The starting design is a helical minibinder of 87 residues, set against the DUF2969 domain-containing protein of Vagococcus elongatus. All structures and outcomes described here are computational predictions, with no experimental check.

Target: MNEKEQAKVNKMSKNKNTNKNTEIEVKEFEINKEGKLIPCYELKVGKKIIGTLEETEPKKISVIMDGETAMVVKTVEEGIEAVIRQWNLFQ

Starting design: MSRRRRSSALEALLAFLSIRQEVAQSLRRRLRENRGLDPSVIREIKRSVMRQFRREAKKKGLDPLVASRLNRVYDQIDEIIERERAQ

Predicted structure:
């Protein structure tokens, strides 16, 4: 079996499976800041953490990318979309 | 808001964004393989990735999200094309 046939089979297998390097996952957790529980969301694309959201107050969600607050949004959905859009632009 | 809202709505959004991410990756690959940047080829690639996006989104029952976000999806595709052209 030559390498060209092996590579072709691997390529077809990837086409049939879910592309894990584009799958978006969110982990929900809480952190304690000065006695206050802050809901947080960690976003991954594939295995890479690409951003975090912190809901400090209702409708006040800090969007954290590269260790800095990049913006503040009003919904978790808006925050997730902002992180993903930023990630996509700089690939 | 209901407890179901968190699980179901979030899962639908993540699925939508995952398909959009897959389409973006496919788009970049095809643009890089076609370095001539012929406008007619780029137009066909764009049509092809949008067909892929709609097909995959329909399989997962995401038509409402596609309808509400269609302009943003096209804007993102155009942004990717512009960045690849600049390189």
């Amino acid at each position: 079996m030559n390498e060209k046939e092996q590579a072709k089979v691997n390529k077809m297998s990837k086409n049939k499976n879910t592309n894990k390097n584009t799958e978006i996952e969110v982990k929900e957790f809480e952190i304690n800041k000065e006695g206050k529980l802050i809901p947080c969301y960690e976003l991954k694309v594939g295995k890479k953490i690409i951003g975090t959201l912190e809901e400090t107050e209702p409708k006040k969600i800090s969007v954290i990318m590269d260790g800095e607050t990049a913006m503040v949004v009003k919904t978790v959905e808006e925050g997730i979309e902002a992180v993903i859009r930023q990630w996509n632009l700089f690939q | 808001m209901s407890r179901r809202r968190r699980s179901s709505a979030l899962e639908a959004l993540l699925a939508f964004l995952s398909i959009r991410q897959e389409v973006a990756q496919s788009l970049r690959r095809r643009l890089r393989e076609n370095r001539g940047l012929d406008p007619s080829v780029i137009r066909e690639i764009k049509r092809s990735v949008m067909r892929q996006f709609r097909r995959e989104a329909k399989k997962k029952g995401l038509d409402p999200l596609v309808a509400s976000r269609l302009n943003r999806v096209y804007d993102q595709i155009d942004e990717i094309i512009e960045r690849e052209r600049a390189q």

Binder helix 1 lies along a target helix and the neighboring strands. Its L13, L14 and L17 cover a patch formed by target V26, E77, I80 and E81, while S18, Q21, Q25 and R28 add hydrogen bonds. Helix 3 supplies salt bridges, from R69 to target E77 and E81, R72 to target E81, and E79 to target R85. Each variant is compared with the template, the best design so far. Residues belong to the binder unless labeled as the target's.

## Variant 1: R28N

R28 hydrogen-bonds to the backbone of target N88 and rests against target Q91. Changing it to asparagine is predicted to be strongly deleterious. No reliable binding mode emerges, perhaps because the shorter side chain cannot reach the end of the target helix.

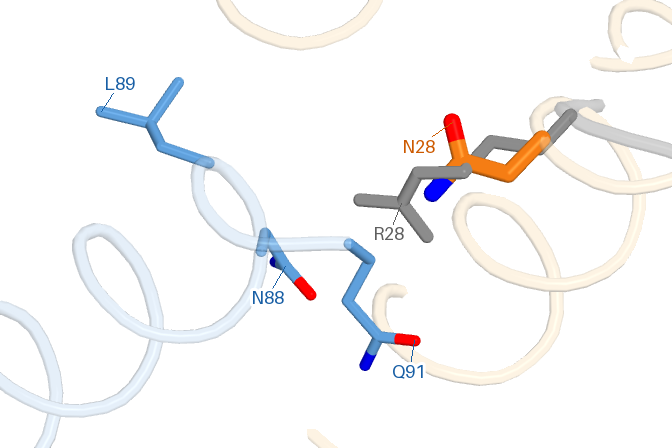
R28N near target N88, L89 and Q91, with the old side chain gray, the new one orange and target residues blue. These views use one predicted model apiece and draw its polar contacts as dashes; some don't hold up in repeat predictions, and the text doesn't count them.

## Variant 2: L13V, E22N, R72M

L13 contacts target E77, I80 and E81, E22 meets target T22, and R72 pairs with target E81. With all three mutated, predicted binding is much weaker and the binder's placement is uncertain. Reduced packing or the removed salt bridge could each be responsible.

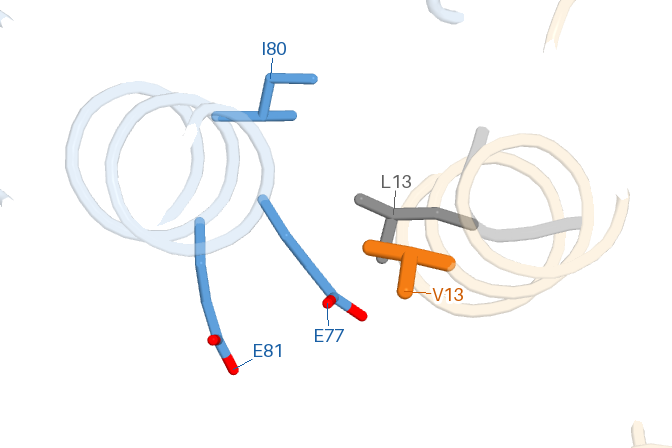
L13V with target E77, I80 and E81.

## Variant 3: L14F

L14 sits against target V26 and I80. Phenylalanine here is predicted to diminish binding sharply. The complex cannot be modeled reliably, and the ring may be too bulky for the space between strand and helix.

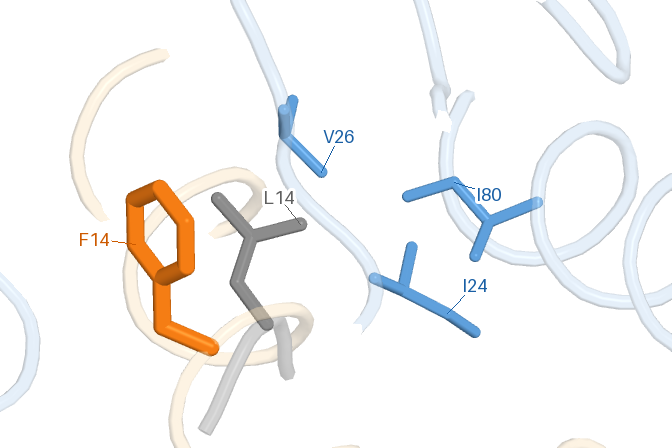
L14F with target I24, V26 and I80.

## Variant 4: R6Y, L17I, Q76S

R6, in the N-terminal loop, grazes target E28. L17 lies against target E81, and Q76 has no consistent partner. Together, the mutations are predicted to weaken binding greatly, leaving no dependable arrangement. L17I alters the most central contact, but its effect is not isolated.

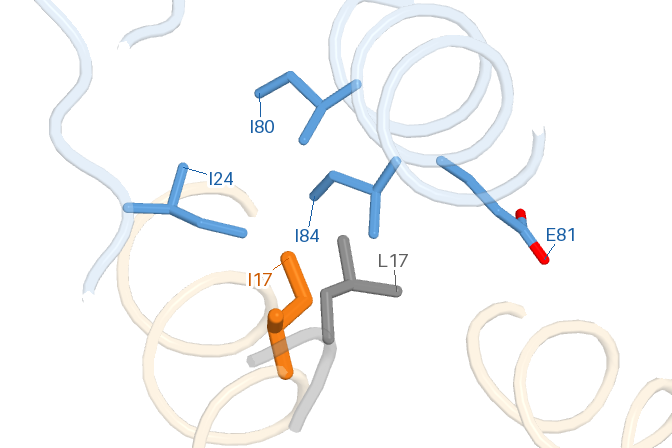
L17I among target I24, I80, E81 and I84.

## Variant 5: E79P

E79, in helix 3, forms a salt bridge with target R85 and touches target L89. Proline is predicted to be deleterious, and the binding mode becomes unclear. It removes the charge and probably distorts the helix too.

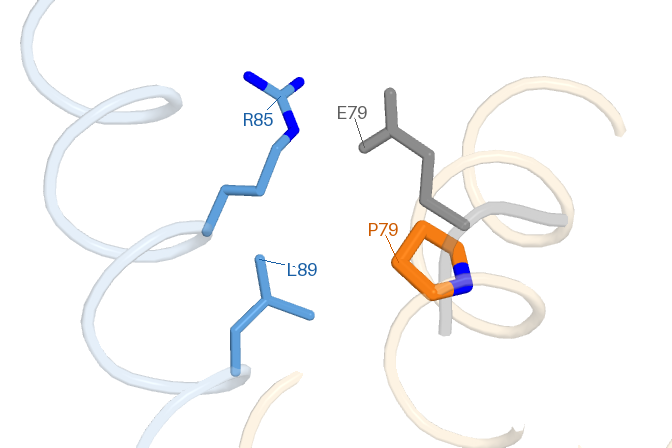
E79P beside target R85 and L89.

## Variant 6: R20L

R20, in helix 1, only brushes target I84. Leucine is predicted to boost binding greatly, and this variant becomes the template. L20 merely skims target N88, but L17 gains contact with target I80 and I84, while Q21 loses its hydrogen bond to target N88. Removing a long, positive side chain near target R85 may let the helix settle more closely.

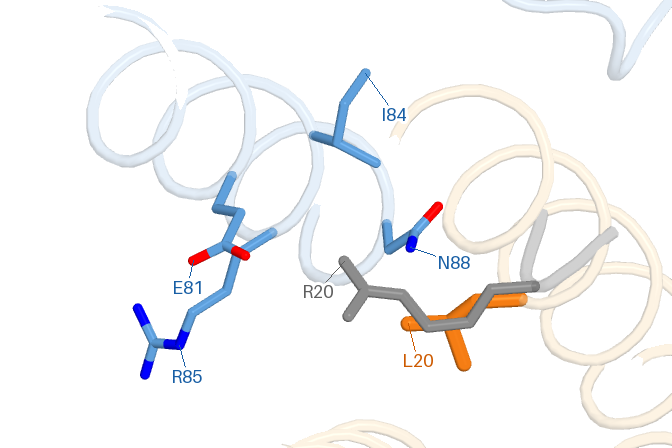
R20L with target E81, I84, R85 and N88.

## Variant 7: L13A

In the template, L13 lies across target E77 and E81. With alanine, predicted binding is far weaker. A13 reaches only target E77, suggesting that leucine's bulk is needed to cover the carbon portions of both glutamates.

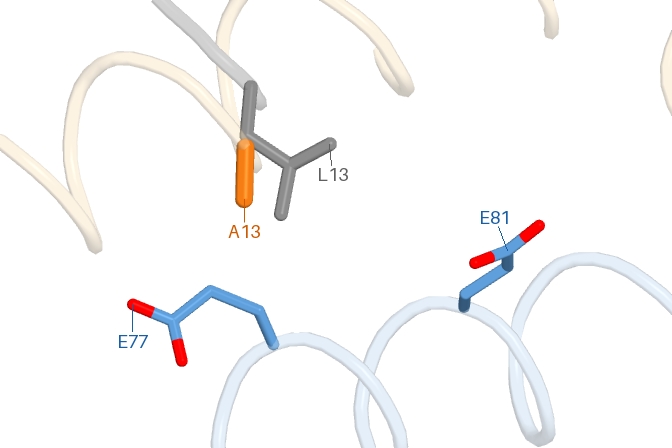
L13A facing target E77 and E81.

## Variant 8: Q21P

Q21 nestles among target T22, V45 and W87. Proline is predicted to be highly deleterious, with no trustworthy placement of the binder. It likely vacates this site and kinks the main binding helix.

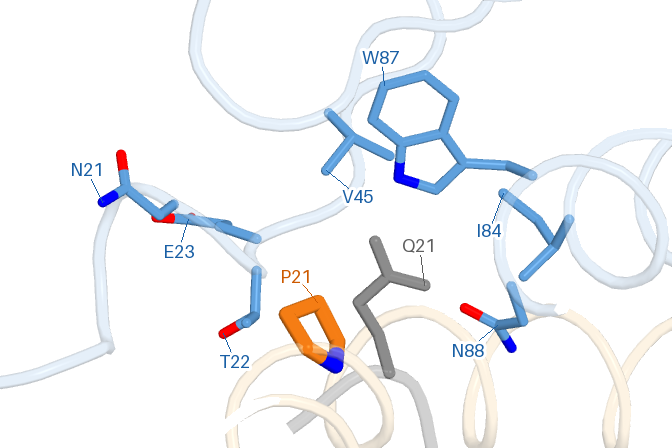
Q21P, overlaid on the template's pose, with target N21, T22, E23, V45, I84, W87 and N88.

## Variant 9: L10E, S18K, L20F

L10 lightly touches target I80, S18 lies against target I24, and L20 skims target N88. The combination is predicted to weaken binding severely. K18 shifts to target T22 and E23, F20 leans on target N88, and R4 gains a salt bridge to target E28. E10 hovers near target V76, E77 and I80, where charge repulsion is one possible cause among several.

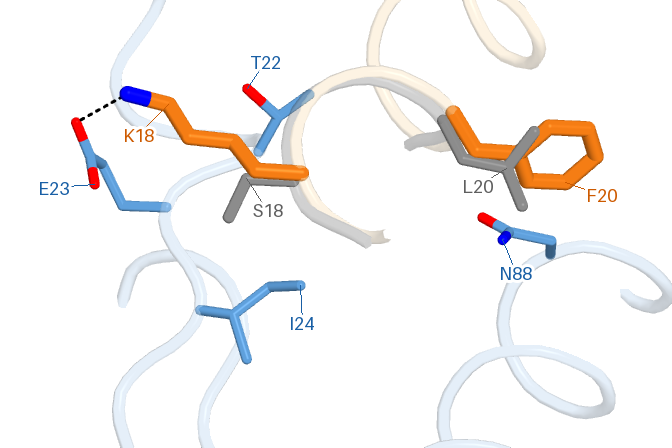
S18K and L20F with target T22, E23, I24 and N88.

## Variant 10: L14N

L14 spans target V26 and I80. Asparagine is predicted to diminish binding. N14 makes only glancing contact with target I24, V26 and I80, whose nonpolar side chains offer its amide no hydrogen-bonding partner, a likely reason for the loss.

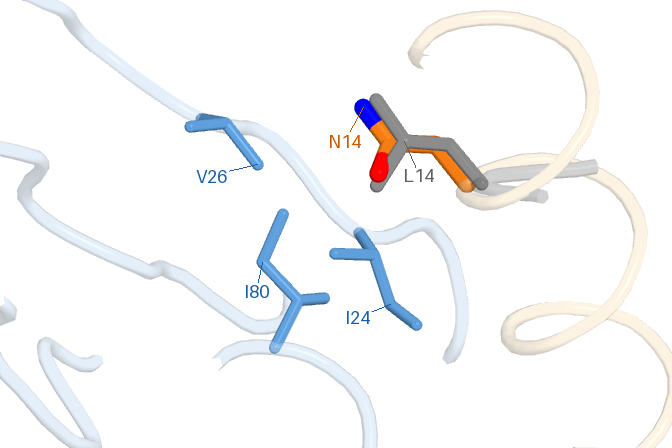
L14N beside target I24, V26 and I80.

## Variant 11: L20D

L20 has just its light contact with target N88. Aspartate is predicted to be about neutral, so the template stays. D20 also skims target N88, and contacts elsewhere are reshuffled. This suggests that the earlier gain came from losing arginine more than from adding a hydrophobic group.

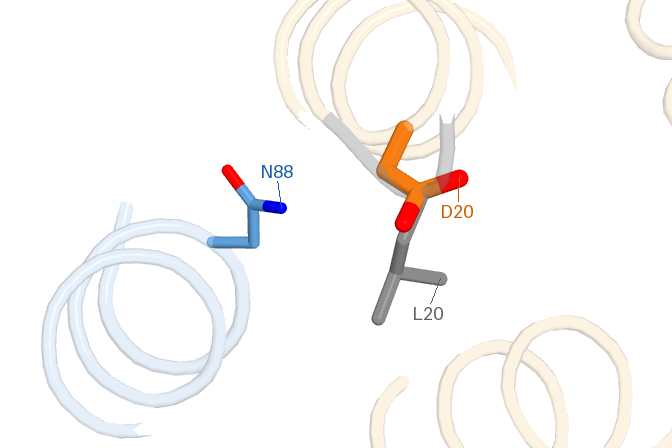
L20D next to target N88.

## Variant 12: R6V, L20Y, R83L

R6 now pairs with target E28 and hydrogen-bonds to target Y41. L20 brushes target N88, and R83 lies on target L89 and F90. Predicted binding is weaker with this set. V6 loses the polar interactions and L83 loses target F90, while Y20 meets target I84 and N88 as L17 leaves target I84. Any of these changes might contribute.

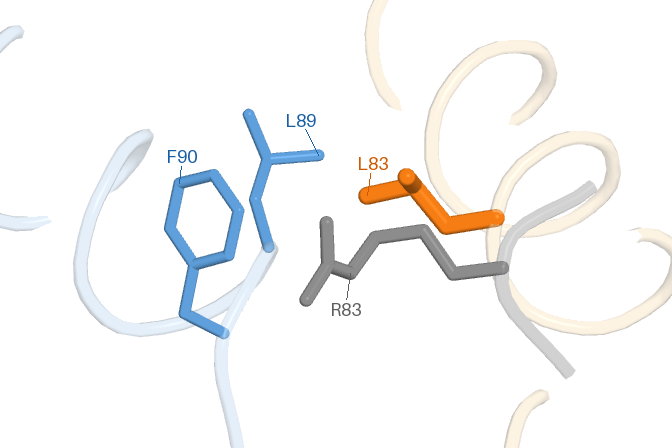
R83L with target L89 and F90.

## Variant 13: L14I

L14, against target V26 and I80, becomes its isomer isoleucine. The mutation is predicted to strengthen binding and joins L20 in the template. I14 contacts target I24 and V26, while L10 picks up target E77 and the binder's I80 picks up target N88. Branching nearer the backbone probably fits the strand better while keeping the site nonpolar.

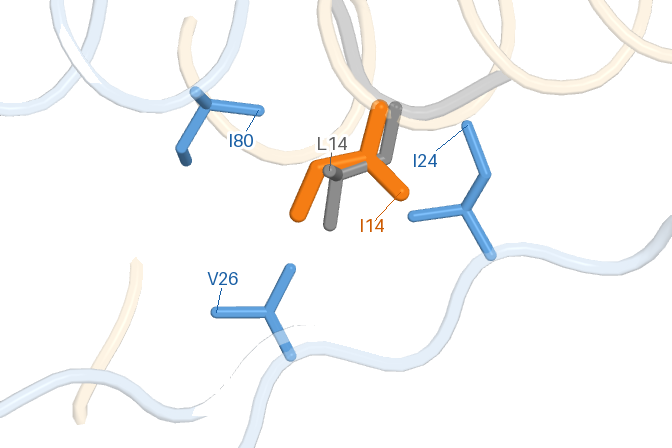
L14I against target I24, V26 and I80.

## Variant 14: L13K

L13 still covers target E77 and E81. Lysine is predicted to be strongly deleterious. K13 keeps both contacts and even forms a salt bridge with target E81, though Q76 loses a hydrogen bond to target N88. The contacts do not readily explain so large a drop, but partly burying a charge may cost more than the pairing returns.

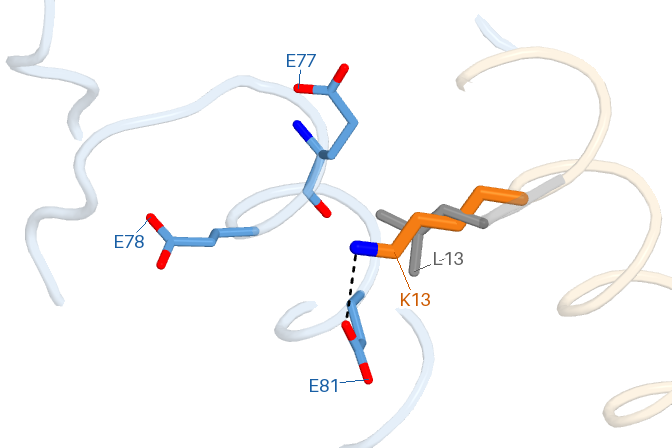
L13K with target E77, E78 and E81.

## Variant 15: R6L, Q21I, R83Y

R6 here hydrogen-bonds to the backbone of target V26. Q21 contacts target T22, V45 and W87, and R83 covers target L89 and F90. The trio is predicted to be beneficial and is carried forward. L6 rests on target V26, I21 adds target I24 and I84 to the old contacts, and Y83 keeps both partners. Fuller nonpolar packing is a plausible cause, though no single mutation can be credited.

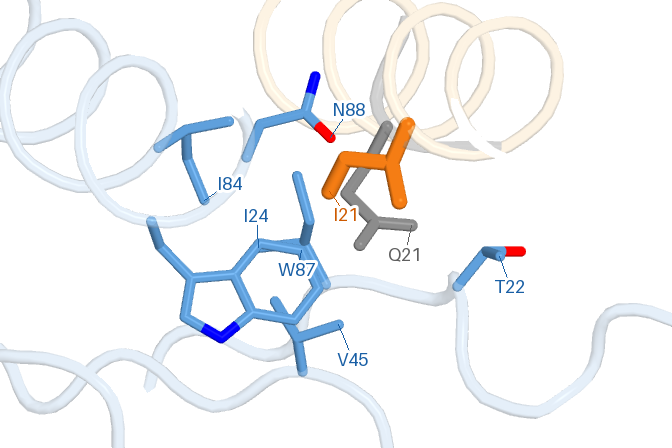
Q21I among target T22, I24, V45, I84, W87 and N88.

## Variant 16: L10A

L10 now touches target V76, E77 and I80. With alanine, predicted binding is essentially unchanged, and the template keeps leucine. A10 retains only target E77 and Y83 loses target L89, but I14 gains target I80, which may compensate.

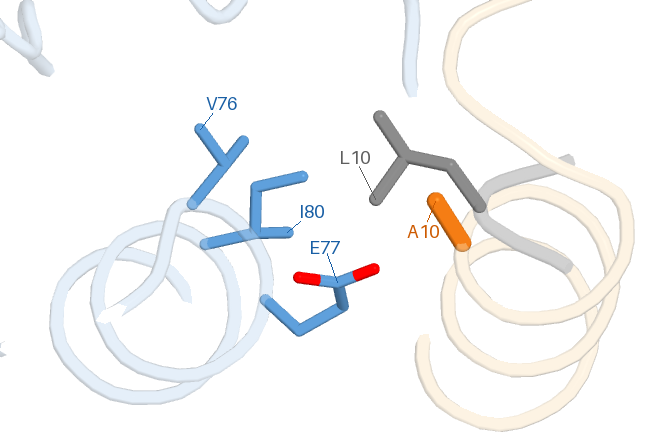
L10A near target V76, E77 and I80.

## Variant 17: R3A

R3, in the N-terminal loop, makes no lasting contact with the target. Alanine is predicted to weaken binding drastically, and the binder's position becomes uncertain. Direct contacts do not explain this, though long-range attraction to target E28 and E30 might matter.

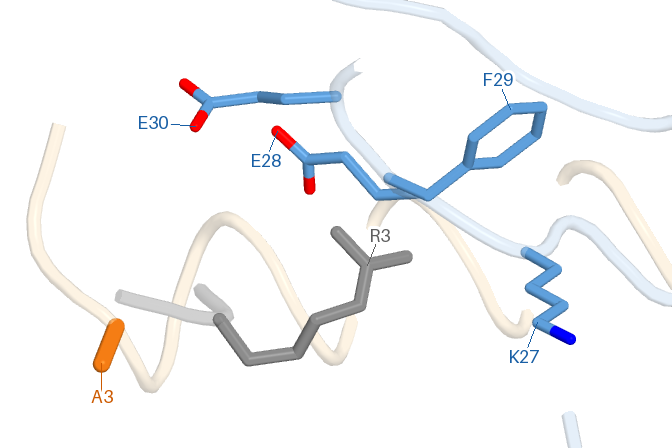
R3A, overlaid on the template's pose, with target K27, E28, F29 and E30.

## Variant 18: M1D, R3N, R28H

M1 and R3 lack consistent partners, while R28 holds the backbone of target N88 and touches target Q91. With these mutations, predicted binding is far weaker and no reliable complex emerges. Replacing either arginine alone was already costly, so both may contribute.

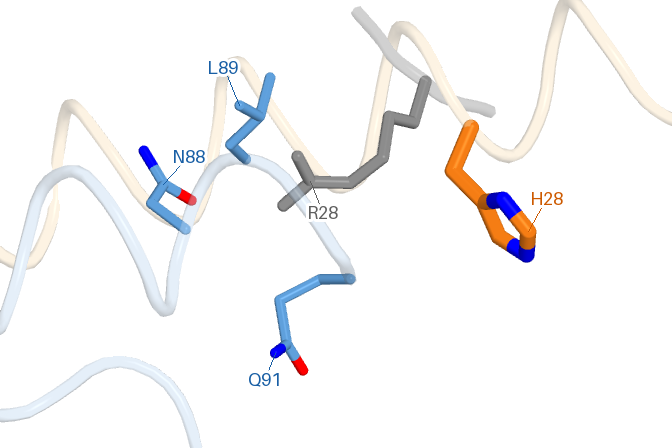
R28H, overlaid on the template's pose, with target N88, L89 and Q91.

## The resulting design

The best design overall is variant 15, which carries R6L, L14I, R20L, Q21I and R83Y. Its modeled interface is confident, and its predicted binding is much stronger than at the start.

Final design: MSRRRLSSALEALIAFLSILIEVAQSLRRRLRENRGLDPSVIREIKRSVMRQFRREAKKKGLDPLVASRLNRVYDQIDEIIEYERAQ

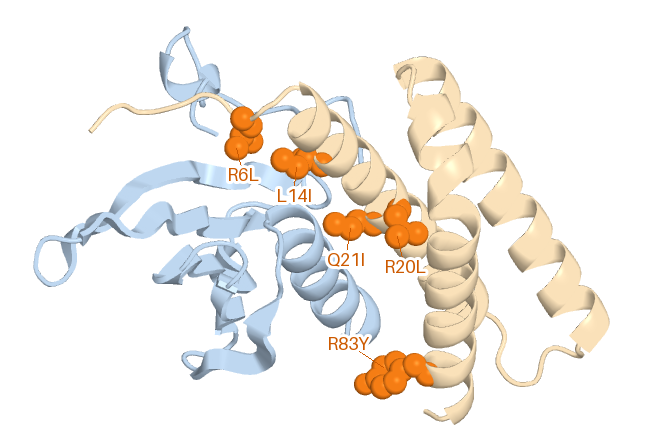
The final complex, with the target pale blue, the binder pale orange and side chains that differ from the start as orange spheres.

## What this target wants

The predictions favor a nonpolar face on helix 1, covering target I24, V26, V45, I80, I84 and W87. Position 14 does best with isoleucine, and worse with phenylalanine or asparagine. Position 13 prefers leucine to alanine or lysine, despite its acidic neighbors. L17 and I21 complete this face, with L6 and Y83 at the edges, although these four were never tested by a lone swap that establishes their benefit. Position 10 tolerates alanine, and position 20 accepts leucine or aspartate in preference to arginine.

Polar contacts frame that core in the modeled complex. R28 and R32 reach the backbone of target N88 and Q91, respectively, and S18 that of target I24. Q76 hydrogen-bonds to target R85 and N88, R69 and R72 pair with target E81, and E79 pairs with target R85. The predictions favor keeping arginine at 28 and, for less clear reasons, at 3, and avoiding proline in the contacting helices.